# Nanobody design against a Corynebacterium DUF2795 protein

The surface covered by this nanobody lay on the helices and adjoining loops of a DUF2795 domain-containing protein from Corynebacterium. A stretch rich in glutamate and aspartate ran beside a hydrophobic patch of proline, phenylalanine, valine and isoleucine.

Target sequence: MTDVYQEYEWLDAVLPPSVYRDVAEQDYAAGEPESAIANLLEDALEEGAVTPEIVQRLKREYSSDPFIGPVIEICERKLAAGELS

Starting nanobody: QVQLVESGGGMVQPGGSLRLSCAASGFTLSKAIMSWVRRAPGKGPEWVSTIFRIEGATSYAESVEGRFTISRDNAKNTLYLQMNSLKPEDTALYYCAKDAASFFRGGGGYWGQGTQVTVSS

The two are predicted to dock like this:
Amino acid sequence: MTDVYQEYEWLDAVLPPSVYRDVAEQDYAAGEPESAIANLLEDALEEGAVTPEIVQRLKREYSSDPFIGPVIEICERKLAAGELS
Amino acid sequence: QVQLVESGGGMVQPGGSLRLSCAASGFTLSKAIMSWVRRAPGKGPEWVSTIFRIEGATSYAESVEGRFTISRDNAKNTLYLQMNSLKPEDTALYYCAKDAASFFRGGGGYWGQGTQVTVSS
Repeated sequence: MTDVYQEYEWLDAVLPPSVYRDVAEQDYAAGEPESAIANLLEDALEEGAVTPEIVQRLKREYSSDPFIGPVIEICERKLAAGELS
Repeated sequence: QVQLVESGGGMVQPGGSLRLSCAASGFTLSKAIMSWVRRAPGKGPEWVSTIFRIEGATSYAESVEGRFTISRDNAKNTLYLQMNSLKPEDTALYYCAKDAASFFRGGGGYWGQGTQVTVSS
């Protein structure tokens, strides 16, 4: 079992401070960690901060999540197209 | 203050179509992940569809994929759900939600009063 709150905290910890957190932190504080992860990941995409390692970890347990999964797929497409660092 | 107002529901025969609207105020709709959720009589809440901030990114419940289309008009700050090939099992009160995960838990998200869709044979 993966604690989704702990997964958010890991993602927050590995992303650079330049990635915007305001929306994700509102979701996290409201007890909505799936939405928090999705928002944080989208904000990381805007800063070019999503890595293959981040995507690989999230895919292990969240590829079917209706909020996180679609963002993982976007990240994969952008990595395959060479649009992420 | 955040407000969401759903409209466009009604009665329709099986196989019919409806387009639901959700007028948003108090925030910029294109900067939020937005969802449609529904609650059928005698059932718990059901996630229907989500539109993400990244253009073209959408997600659908398996039960509606291919029949429903979520979209938004940023100039009107309005979210839409086009529902085609409607079935009696689509009968429900439909809500648009900012932060839809909380709808299932009764948490601190925002949703409107809902618009009723009734598909009767």

Residues are numbered sequentially along each chain, not by an antibody scheme. All structures and outcomes here were computed predictions, with no binding measurements behind them.

Initially, binder R53 in CDR2 formed salt bridges with target E42 and D43, while its neighbour F52 lay against target E42, P70 and V71. In CDR1, I33 covered target A38 and N39, and CDR3 reached target E32, E34, S35 and F67. Each design was made from the running best, at first the starting nanobody, and compared with it.

## 1. L29I/R105D

L29I/R105D ranked about the same as the start and was not kept. Binder position 29 had no stable target contact before or after. In CDR3, R105 had made a salt bridge to target E34 and a hydrogen bond to the G31 backbone, whereas aspartate only grazed target E32. Those bonds were perhaps dispensable, or offset by new packing elsewhere.

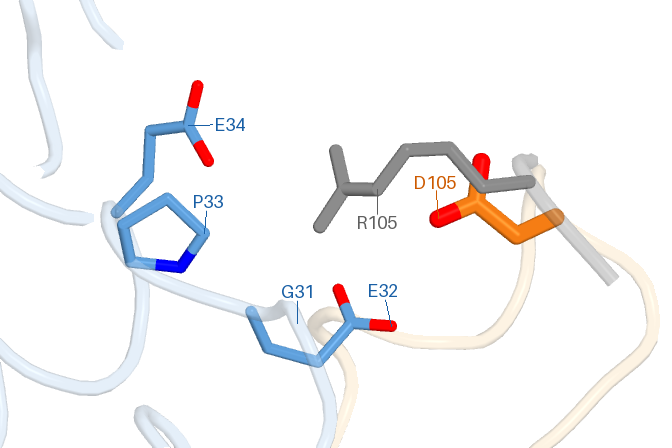
R105D near target G31, E32 and E34, with the old side chain gray, the new one orange and target residues blue. Each close-up shows one of several predicted models, with close polar atoms joined by dashes; the discussion ignores those that don't recur across predictions.

## 2. F52L

F52L ranked far better and became the running best. The CDR2 leucine still met target E42 and V71 but exchanged P70 for I74. Binder T50 gained packing against target P70, and binder S59 against I74, although binder S102 lost its hydrogen bond to target E32. A smaller hydrophobic side chain probably let CDR2 settle more comfortably on the patch.

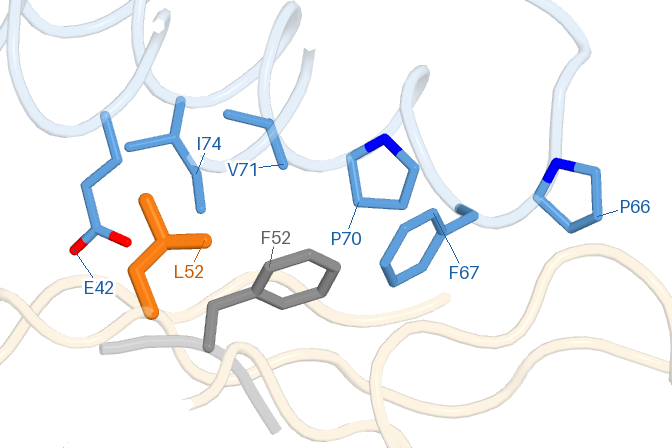
F52L among target E42, P70, V71 and I74.

## 3. L52F/F104L

L52F/F104L was a far poorer predicted binder and was discarded. The restored ring at 52 touched target F67 and P70 instead of I74, and CDR3 position 104 moved from target P66 to F67. The nanobody shifted, taking its W47 and T50 off target P70. This design could not apportion the loss between the mutations.

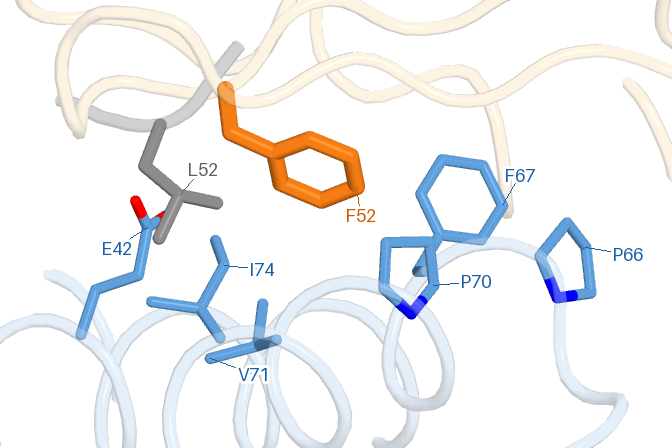
L52F beside target F67, P70, V71 and I74.

## 4. G108P

G108P left the ranking essentially unchanged, so glycine stayed. Neither residue at this CDR3 position held a contact with the target, which may explain why stiffening the backbone mattered little.

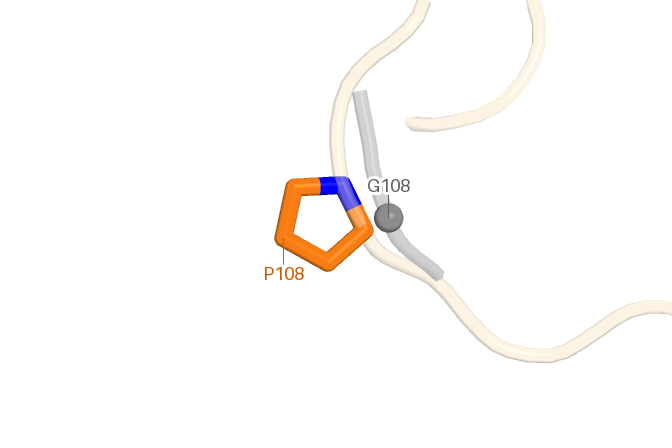
G108P, with the old binder laid onto the new pose and no target residue close enough to draw.

## 5. R53H/A101N

By the score, R53H/A101N was far inferior, and it was rejected. Histidine gained a hydrogen bond to target E46 but lacked arginine's bonds to N39 and salt bridges with E42 and D43. Binder position 101 switched from target E34 to F67. Losing a long cation among acids was the likelier cause, though neither mutation was tested alone.

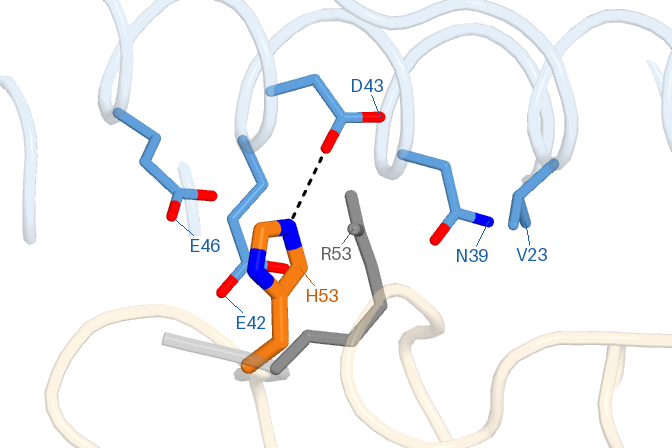
R53H with target N39, E42, D43 and E46.

## 6. I54H

I54H gave a far better predicted binder and joined F52L in the running best. This CDR2 position retained its backbone hydrogen bond to target E42 and its packing against E42 and E46, left L45, and added a hydrogen bond to D43. A polar side chain plausibly suited these acidic surroundings better than a hydrocarbon.

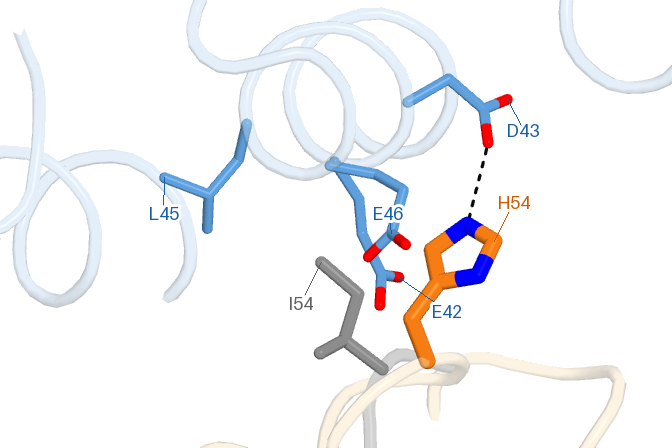
I54H facing target E42, D43, L45 and E46.

## 7. D99N

D99N ranked level with the running best and was not adopted. The CDR3 aspartate had sat near the like charge of target E32, while asparagine rested against target F67. Removing the apparent repulsion brought no clear benefit, for reasons the contacts did not reveal.

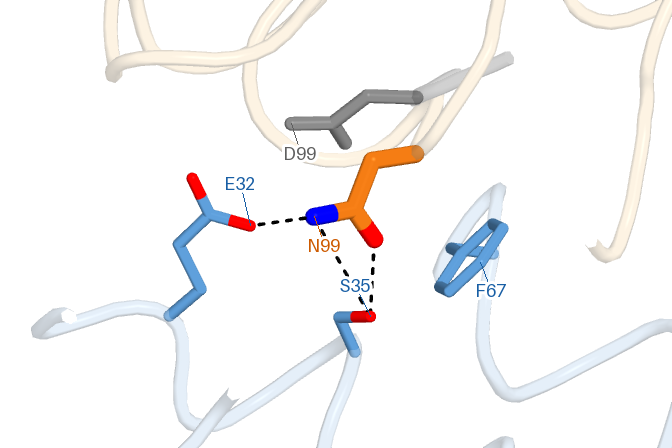
D99N near target E32, S35 and F67.

## 8. S59R/F104L

S59R/F104L ranked far worse and was dropped. In CDR2, arginine replaced serine's hydrogen bond to target E73 with a salt bridge but lost I74. Binder position 104, previously against target P66, now only brushed P66 and F67. The pose moved and binder W47 and T50 left target P70, a disruption that may have outweighed the new charge pair.

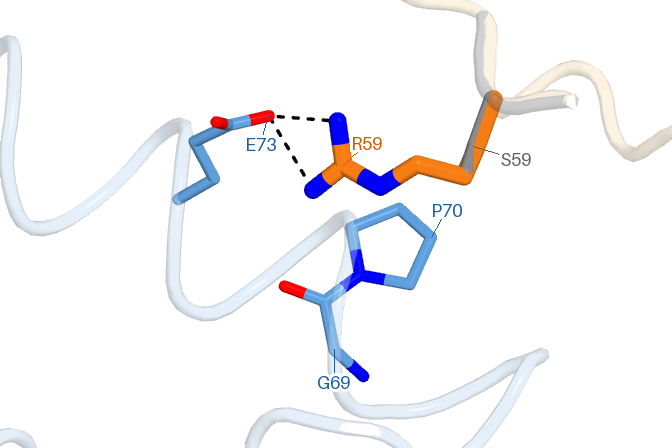
S59R by target P70 and E73, with the old binder laid onto the new pose.

## 9. L52R

L52R was far inferior by the score, so leucine remained. Leucine had lain against target E42 and I74, but the arginine design could not be placed reliably, leaving its contacts unknown. A long, charged side chain may have fitted poorly at the edge of the hydrophobic patch.

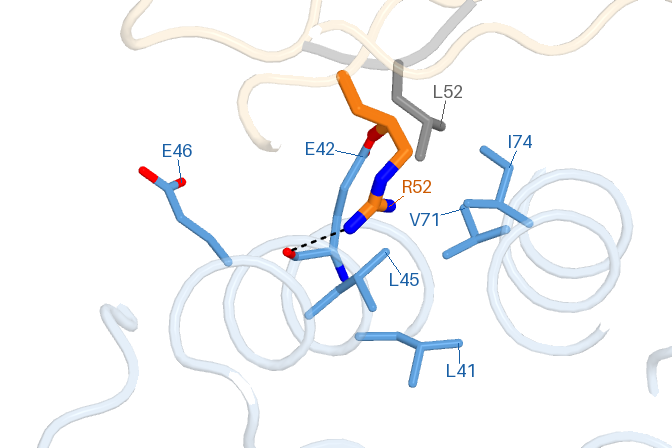
L52R with target E42, L45, V71 and I74.

## 10. I33L/H54Y

Together, I33L/H54Y made a far poorer predicted binder, and neither was retained. Binder I33 had packed against target A38, N39 and F67, which leucine merely skimmed. Tyrosine at 54 reached target L45 and K78 but lacked the hydrogen bond to D43. Either change could have contributed.

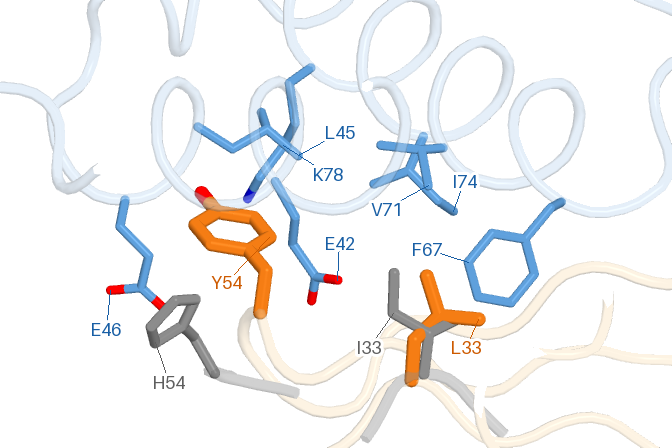
I33L/H54Y with target E42, L45, E46, F67 and K78.

## 11. I33N

I33N ranked far worse and was set aside. Asparagine formed a hydrogen bond to target E42 in place of packing against A38, N39 and F67, and binder H54 lost its bond to target D43. The polar contact apparently could not replace the nonpolar fit.

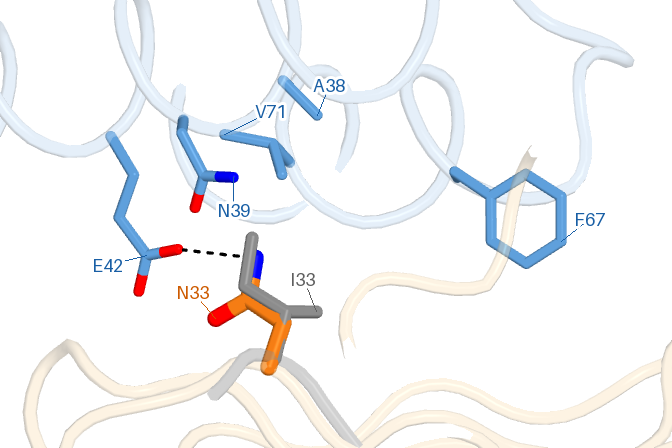
I33N near target A38, N39, E42 and F67.

## 12. A101R

With A101R the ranking hardly moved, and alanine was retained. The CDR3 arginine preserved contact with target F67 and added salt bridges to E34 and D65. Such pairs may gain little when the charges are already well solvated by water.

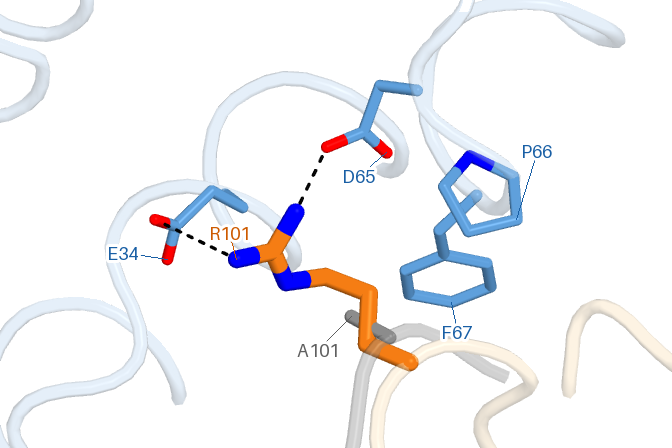
A101R beside target E34, D65 and F67.

## 13. I33W

I33W produced a far poorer predicted binder and was not carried forward. Tryptophan touched target A38, N39 and F67, as isoleucine had, and added V71, but binder R53 no longer packed against target N39. The bulky ring may have disturbed neighbouring CDR2.

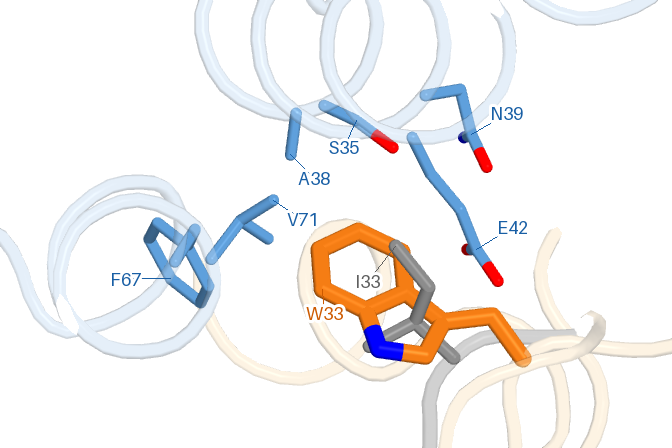
I33W among target A38, N39, F67 and V71.

## 14. I33L

On its own, I33L ranked worse and was rejected. Leucine held target A38 and F67 but lost N39, suggesting that isoleucine's branching mattered as well as its size. The drop was smaller than in design 10, so H54Y had probably added to that loss.

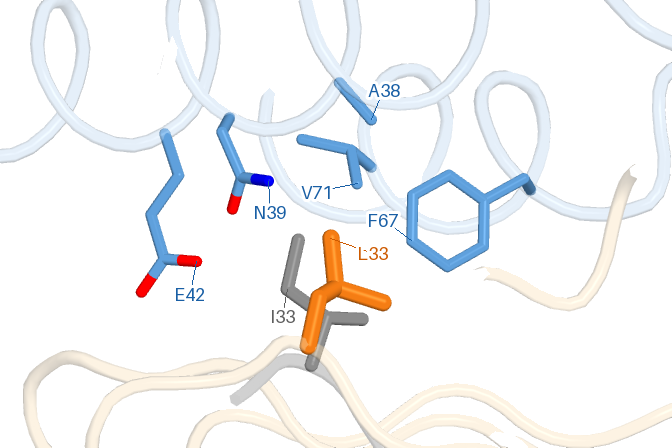
I33L next to target A38, N39 and F67.

## 15. L52F

The single reversion L52F was far inferior by the score and was discarded. Phenylalanine traded target E42 and I74 for F67, P70 and V71. As the pose changed, binder I33 lost target F67, and binder W47 and T50 lost target P70. The ring seemed to claim the patch at its neighbours' expense.

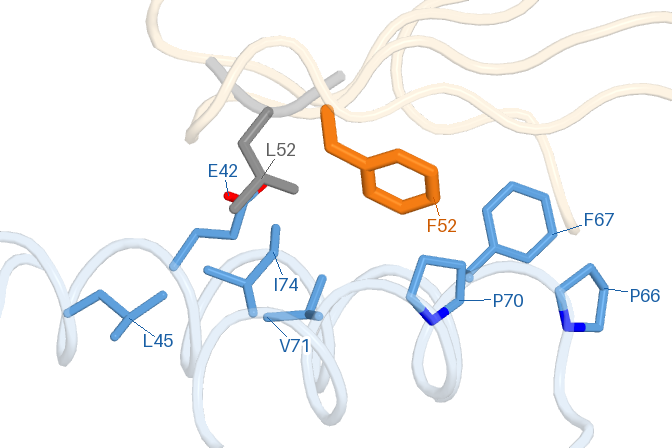
L52F with target E42, F67, P70, V71 and I74.

## 16. L52F/R105G

L52F/R105G ranked far worse, leaving the running best in place. Phenylalanine again lay on target F67, P70 and V71 in a shifted pose, while glycine removed the salt bridges from binder position 105 to target E34 and D65. Given design 15, L52F was probably enough to explain the loss.

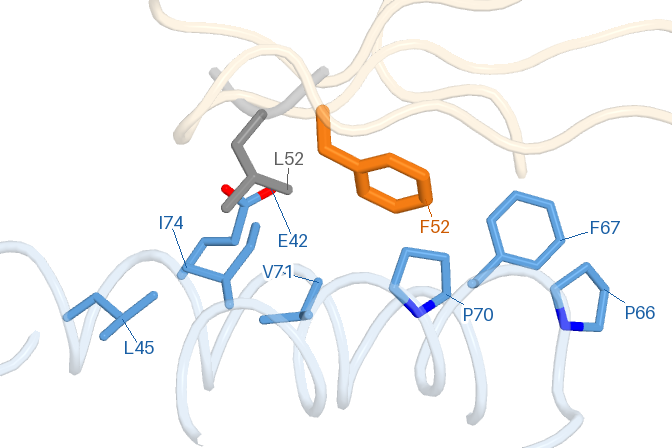
L52F near target P66, F67, P70 and V71.

## 17. H54N

H54N was a comparable predicted binder, and histidine stayed. Asparagine made only glancing contact with target E42 and E46, without histidine's hydrogen bonds to E42 and D43. The gain in design 6 may therefore have owed more to polarity than to a particular bond.

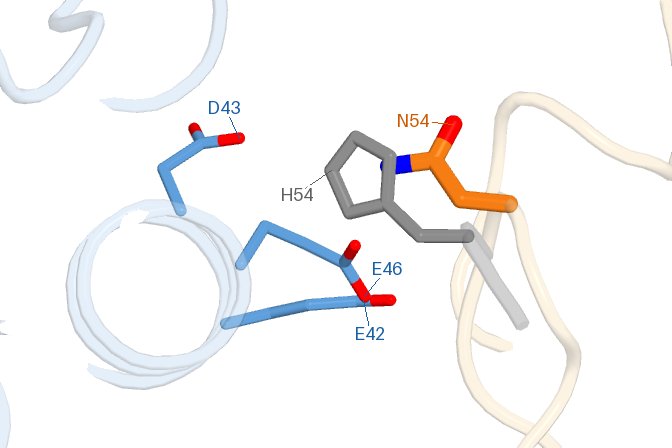
H54N facing target E42, D43 and E46.

## 18. E55Q/A57T

E55Q/A57T ranked better and became the running best. In CDR2, E55 had paired with target K78 but sat close to the negative E46; glutamine gave up the salt bridge and hydrogen-bonded to E46. Threonine kept alanine's contact with target I74 and added K78. Relieved repulsion, fuller packing or both could have been responsible.

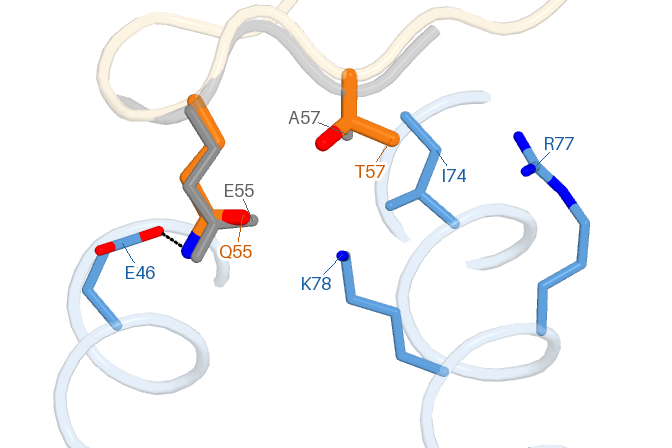
E55Q/A57T with target E46, I74, R77 and K78.

## 19. L52F

In this new background, L52F ranked far worse and was not kept. Leucine had still contacted target E42 and I74, whereas no dependable pose emerged with phenylalanine. The displacement seen earlier was a possible but unconfirmed cause.

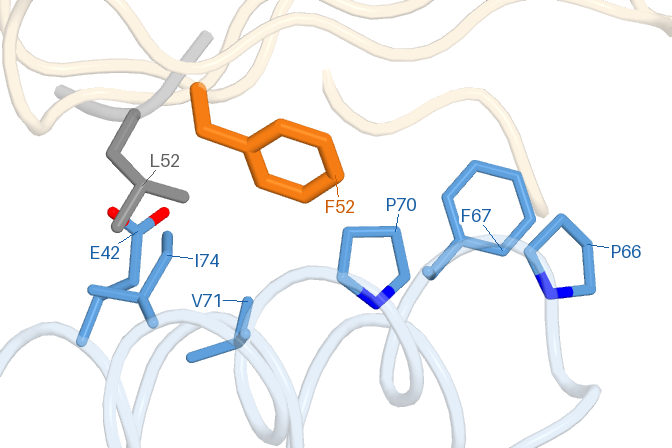
L52F alongside target E42, P70, V71 and I74.

## What the target wants from a binder

The overall best was design 18, which carried F52L/I54H/E55Q/A57T. It ranked far better than the start, and its interface was predicted with confidence.

Final nanobody: QVQLVESGGGMVQPGGSLRLSCAASGFTLSKAIMSWVRRAPGKGPEWVSTILRHQGTTSYAESVEGRFTISRDNAKNTLYLQMNSLKPEDTALYYCAKDAASFFRGGGGYWGQGTQVTVSS

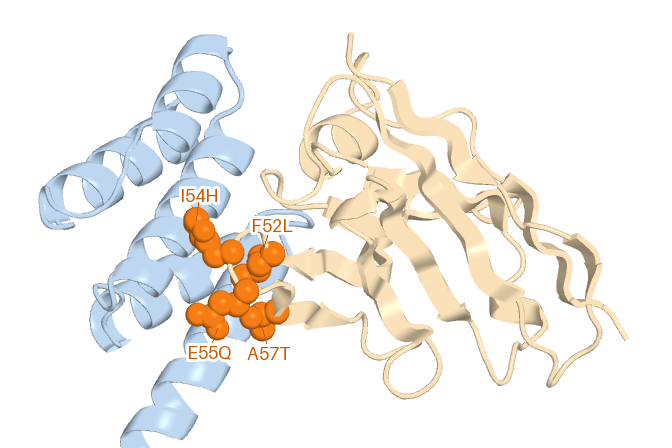
The final complex, with the target pale blue, the binder pale orange and side chains that differ from the start as orange spheres.

The predictions favored an interface carried by CDR2 and supported by I33 in CDR1. Binder positions 33 and 52 did best with medium-sized aliphatic side chains: isoleucine against target A38, N39 and F67, and leucine against target E42 and I74. This arrangement appeared to leave room for binder W47, T50 and S59 on target P70.

Along the acidic helix, the favored designs kept binder R53 paired with target E42 and D43, and a modest polar residue, histidine or asparagine, served at 54. Binder Q55 and T57 were favored as a pair, facing target E46, I74 and K78.

The predictions disfavored phenylalanine or arginine at binder position 52 and every replacement tried at 33. R53H, H54Y, S59R and F104L also warranted caution, although they appeared only in combinations. Adding salt bridges or removing a like charge in CDR3 made little difference, so extra contacts were a weaker guide than the fit of CDR1 and CDR2.